Student: How does a binder grip a helical surface where greasy leucines and valines lie among charged side chains?

Tutor: It has to cover the nonpolar patches without stranding a charge away from water or a partner. Our target is a PhoU domain-containing protein from Actinomycetota. Every structure and outcome we discuss comes from a prediction model, not from measurement.

Student: Here is the target: MLQVFALVREALAGATEAFLTGDRDAARALAARDHLIDALHRDLEVVVIEELMQSATATAHRKHLLVSVLRILPELERSGDLAEHIATQAAQGLARWLTPRALSLVAEMGRVGVEMWDIASAAYATRDSSAADRLRARDDEIDDLHVSLTAELAAGNVSIPVAIEMGLVARYFERLGDHAVNVARQLVRLQNV

And the starting 63-residue minibinder: PSEDEIFFSQLLLAAYKRRGEEIKKNGPTKEVKDFIKDILKRIPPISKEVAELRKELKEIFNV

Backbone model:
Amino acid sequence: MLQVFALVREALAGATEAFLTGDRDAARALAARDHLIDALHRDLEVVVIEELMQSATATAHRKHLLVSVLRILPELERSGDLAEHIATQAAQGLARWLTPRALSLVAEMGRVGVEMWDIASAAYATRDSSAADRLRARDDEIDDLHVSLTAELAAGNVSIPVAIEMGLVARYFERLGDHAVNVARQLVRLQNV
Amino acid sequence: PSEDEIFFSQLLLAAYKRRGEEIKKNGPTKEVKDFIKDILKRIPPISKEVAELRKELKEIFNV
């Protein structure tokens, strides 16, 4: 599972970097890679279901691990889709219309998002059901960055279309954070099985 | 590596083996081959079963 978490983390980090640097070719490549990751998630789900249906060969511990994969995969899939949306905006060159402060706020949202996915990945690997409160504190940080970015765009001379598109980008970072929190919530639900 | 890490590695490689068997009809693209090479770099041959699955994937995807 750490490898599947790493794909989401790297998609988020890569999409953020491509956005900030204006590397539109890197952004297009990251957006195109999402369909390979989505295919992996679908195939892994099938393999996990098939393993669960073979009850005579699966231990209680292995059944618990397989169920945990089924609970976590939707969070990883939705997060991959959100990182792909950020990469799509980066491919449009949206960052060229932003002030240095707005770019700095996007960079910080990316940094916090990556940190949240590192916490979620480690919590899953160690079955740490206590990570939810730590992740909520970081999710609040993303929410504050979203408010600050909205204020910066409102005070700037960006066009209405640019402000709308940046509102979507900020929302994508927020939802990525929410999915990391949901991973930790799934660990709490699974601890008593 | 833990038993859980070995088991998850087996599940992930089995998912890609299933994908490759479905793709055999048309052959893998360069993008698919590059993605499989990247996945194989992340999953070393940490058990006999994982090493065998890695070898099968290399053959299926011609990597």

Each round alters the binder, and is compared with the best design so far, the parent. What does F7Y do?

Tutor: Binder F7 rests against target R62 and L66. The swap is predicted to be neutral, so the parent stays. Tyrosine keeps those contacts, reaches target L65 and hydrogen-bonds to E51, perhaps only replacing bonds to water.

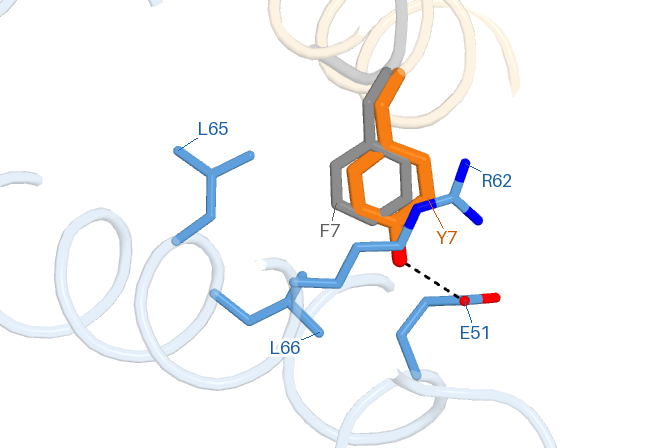
F7Y beside target E51, R62, L65 and L66, with the old side chain gray, the new one orange and the target blue. Only one of the repeated predictions is pictured each time, with dashes for its possible hydrogen bonds; the text goes by what most predictions agree on, which may be fewer bonds.

Student: What about F8I, R18Y and R19Y together?

Tutor: Binder F8 touches target M1, L65, V69 and Y124, while the binder's R18 and R19 form salt bridges to target E50 and D43. The predicted effect is negative, and no reliable binding mode emerges. Shrinking a nonpolar anchor or removing two charge pairs could each be responsible.

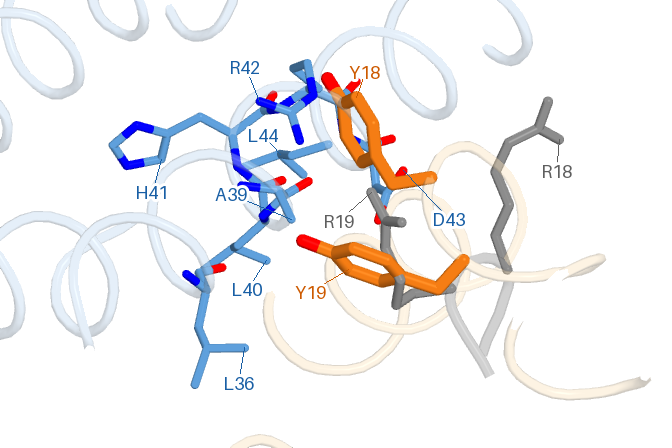
R18Y and R19Y overlaid on the parent's pose, near target A39, L40, R42 and D43.

Student: And D38Y?

Tutor: Binder D38 pairs with target R33. No real change is predicted, and the parent stands. Tyrosine lies against target L7 and hydrogen-bonds to E10 and R33, apparently an even trade for the salt bridge.

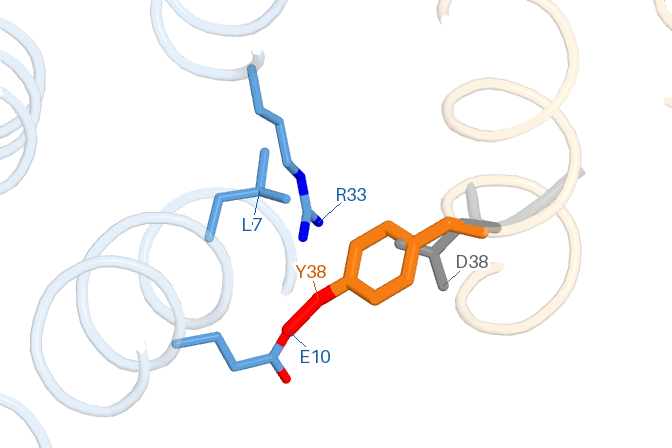
D38Y with target L7, E10 and R33.

Student: How do D4S and F7R fare?

Tutor: Binder D4 hydrogen-bonds to target H61 and touches L65, and binder F7 meets target R62 and L66. The pair is expected to hurt. The model cannot place this variant with confidence. Arginine might repel target R62, but the shortened side chain at binder position 4 could matter too.

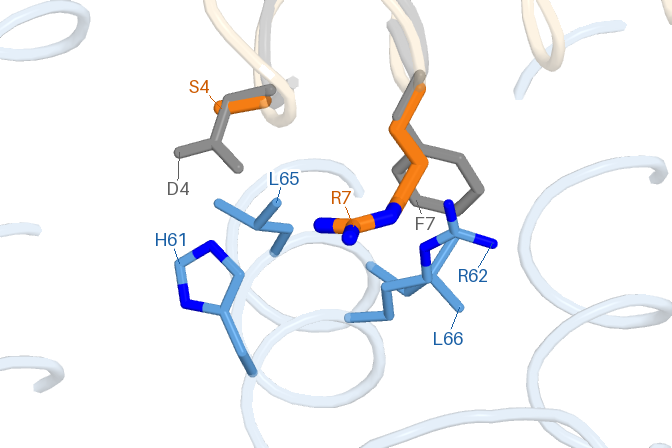
D4S and F7R overlaid on the parent's pose, by target H61, R62, L65 and L66.

Student: Suppose we combine D38E and I39R?

Tutor: Binder D38 has its bridge to target R33, and binder I39 touches target L7. This is a large predicted gain, and it becomes the parent. Binder E38 keeps the bridge. Binder R39 still touches target L7, but adds a salt bridge to E10 and a hydrogen bond to the Q3 backbone. Arginine's long stem and charged tip plausibly suit this mixed patch, although both new residues also sit near like charges.

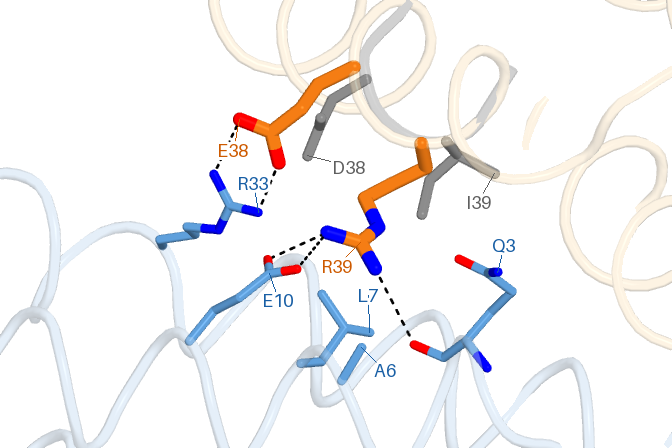
I39R and D38E among target Q3, L7, E10 and R33.

Student: What happens with L12A?

Tutor: Binder L12 nestles against target Q3 and L40. Alanine is predicted to weaken binding sharply, so we keep leucine. The small side chain makes no lasting contact, and binder R39 loses its backbone hydrogen bond. Leucine probably fills a space that steadies neighboring interactions.

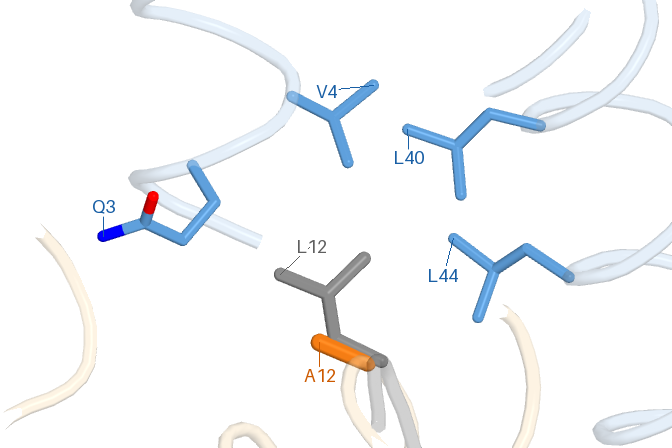
L12A near target Q3, V4, L40 and L44.

Student: And L11W?

Tutor: Binder L11 contacts target L66. The swap is predicted to be strongly deleterious, leaving no dependable pose. Tryptophan's broad, rigid rings may simply not fit where leucine does.

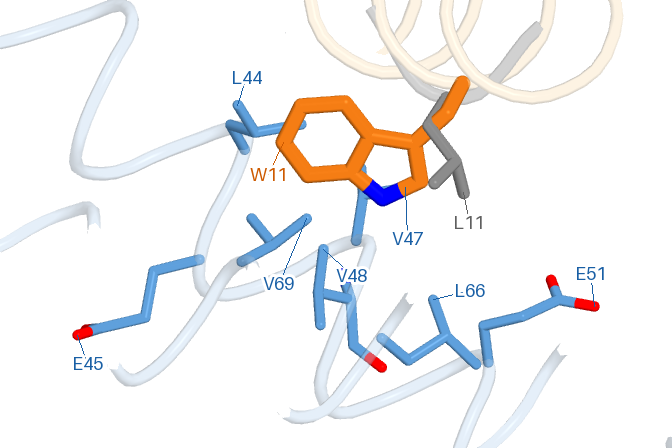
L11W overlaid on the parent's pose, amid target L44, V47, V48, E51 and L66.

Student: What of E31I, F35Y and L57I?

Tutor: Binder E31 hydrogen-bonds to target H35 and touches L36. Binder F35 covers target L7, R33, L36 and I37, while binder L57 has no steady partner. Together they bring a large predicted loss. I31 drops the hydrogen bond and only grazes target R33, and binder R18 loses a bridge to target D43. Y35 keeps the same neighbors, though its hydroxyl may be costly among mostly nonpolar groups. The three effects cannot be separated.

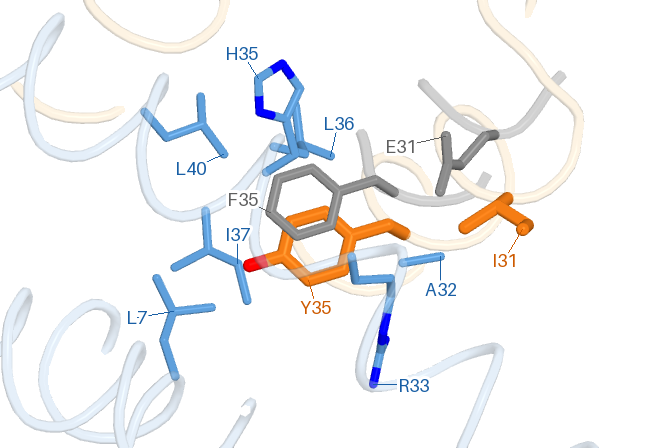
F35Y and E31I beside target L7, R33, H35, L36 and I37.

Student: What if E38D restores the original aspartate?

Tutor: Binder E38 pairs with target R33, close to the like-charged E10. The predicted effect is negligible, and glutamate stays. Aspartate loses the bridge, which therefore seems dispensable. This variant differs from the start only by I39R, so that swap appears to carry the earlier gain.

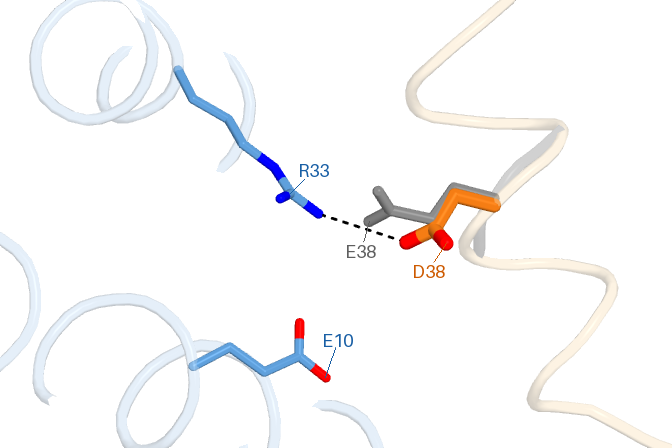
E38D with target E10 and R33.

Student: How about F7M, Y16Q and F35Y?

Tutor: The binder's F7 meets target R62 and L66, its Y16 lies on target L40, and its F35 covers the patch around target L36. The set is expected to hurt badly, and its position on the target is uncertain. Two aromatic rings vanish and a third turns more polar, which may erode packing in several places.

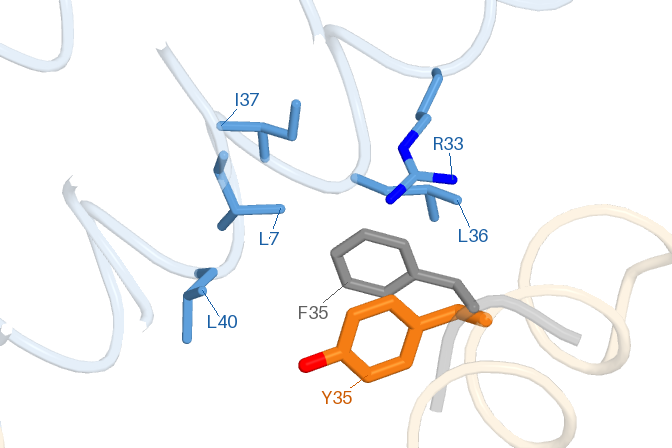
F35Y overlaid on the parent's pose, near target L7, R33, L36, I37 and L40.

Student: And A14K with A15V?

Tutor: Binder A14 touches target V47, and binder A15 touches target D43 and L44. The result is a predicted loss. Lysine bridges to target E51 and valine adds target L40 and V47, yet the binder's L12 slips off target L40 and its F35 off I37. Larger side chains may be nudging the helices out of place.

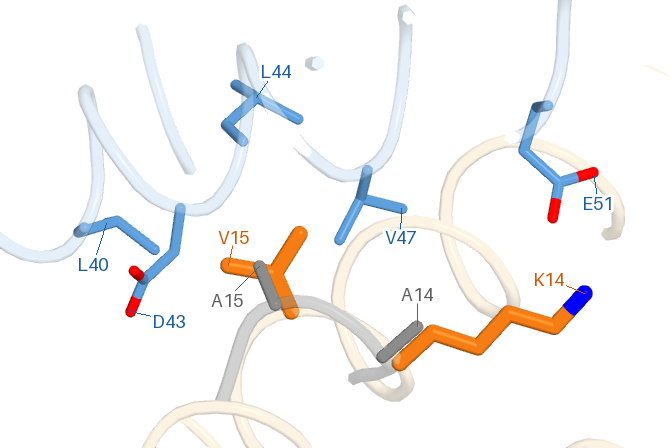
A15V and A14K facing target L40, D43, L44, V47 and E51.

Student: What does I23L do?

Tutor: Binder I23 has no lasting contact with the target. The swap is predicted to be beneficial and joins the parent. Leucine makes no steady contact either, so the interface does not explain this. Its greater preference for helices is one possibility.

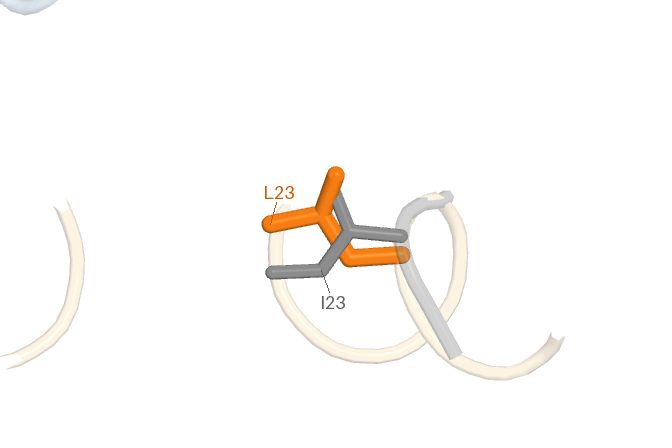
I23L, with no target residue near enough to draw.

Student: What about F7Y, E31L and R39G together?

Tutor: Binder F7 touches target R62 and L66, and binder E31 touches target L36. Binder R39 holds target Q3, L7 and E10. The predicted effect is positive, and all three enter the parent. Y7 again hydrogen-bonds to target E51, L31 just brushes target L36, and G39 gives up arginine's contacts. Meanwhile binder F8 shifts toward target V4 and L44, and binder L11 toward target V47. Reseating the first helix may outweigh the lost bonds, but no single swap earns the credit, and F7Y alone was neutral in an earlier parent.

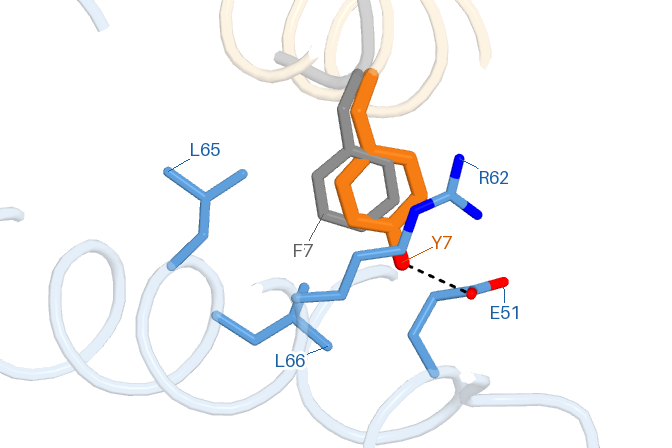
F7Y against target E51, R62, L65 and L66.

Student: How do E3R, A15V and F35Y fare?

Tutor: Binder E3 has no steady partner, binder A15 meets target D43 and L44, and binder F35 now lies on target L36 and L40. They are predicted to weaken binding greatly. R3 finds no partner and Y35 makes only glancing contact. V15 reaches target L40 and V47, while the binder's L11 and A14 lose V47, suggesting crowding. A15V and F35Y recur in predicted losses, though neither appears alone.

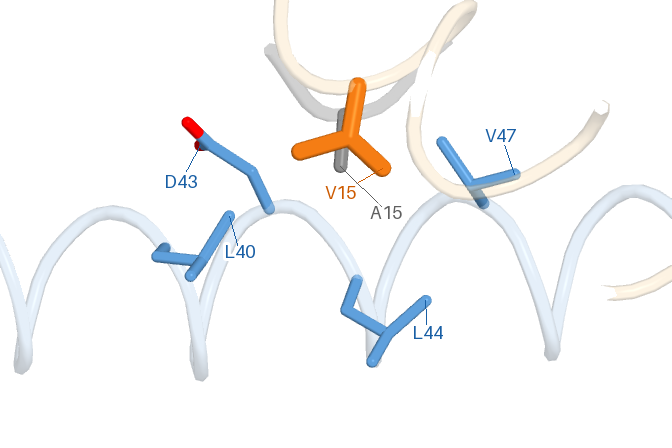
A15V by target L40, D43, L44 and V47.

Student: And L11V, R18F and R19E?

Tutor: Binder L11 now touches target V47 and E51, and the binder's R18 and R19 bridge to target E50 and D43. The predicted effect is strongly negative, with no trustworthy pose. Valine may underfill leucine's place, phenylalanine cannot pair with an acid, and glutamate would likely repel target D43.

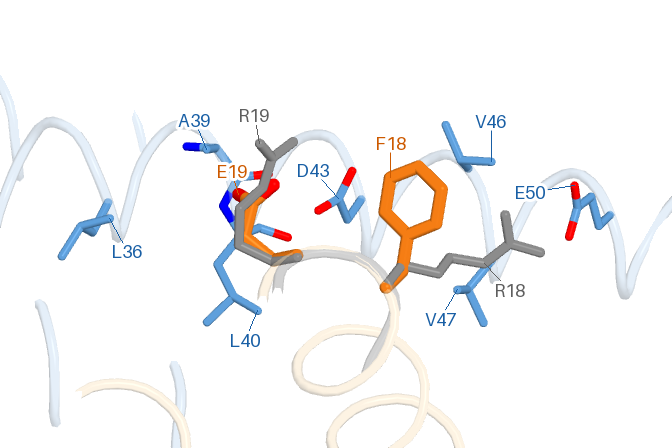
R19E and R18F overlaid on the parent's pose, near target D43, V46, V47 and E50.

Student: Which design comes out best overall?

Tutor: The one carrying F7Y, I23L, E31L, D38E and R39G, a large predicted gain over the start, with a confidently modelled interface: PSEDEIYFSQLLLAAYKRRGEELKKNGPTKLVKDFIKEGLKRIPPISKEVAELRKELKEIFNV

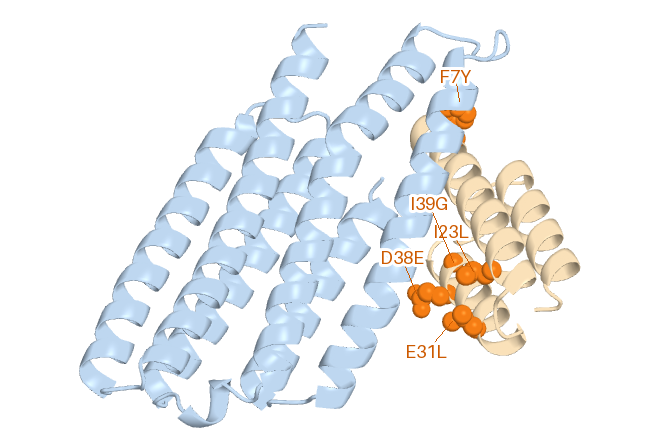
The final complex, with the target pale blue, the binder pale orange and side chains that differ from the start as orange spheres.

Student: So what does this target want?

Tutor: The predictions favor a nonpolar face on the binder's first helix: phenylalanine or tyrosine at 7, and leucines at 11 and 12, beside target V47 and V4. The leucines have the clearest support, from single swaps. Combined swaps suggest keeping the binder's F8, Y16 and F35 as aromatic cover, its alanines at 14 and 15, its D4 by target H61, and its arginines at 18 and 19 opposite target E50 and D43.

Leucine is favored at binder position 23 and touches target L36 in the final model. Binder position 38 is tolerant. Arginine at binder position 39 is expected to help in one setting, yet the best design has glycine there, with binder R42 still pairing with target E10.

The predictions argue against alanine at binder position 12 and tryptophan at 11 and, less certainly, against valine at 15, tyrosine at 35 or removing the arginines that face the target's acids.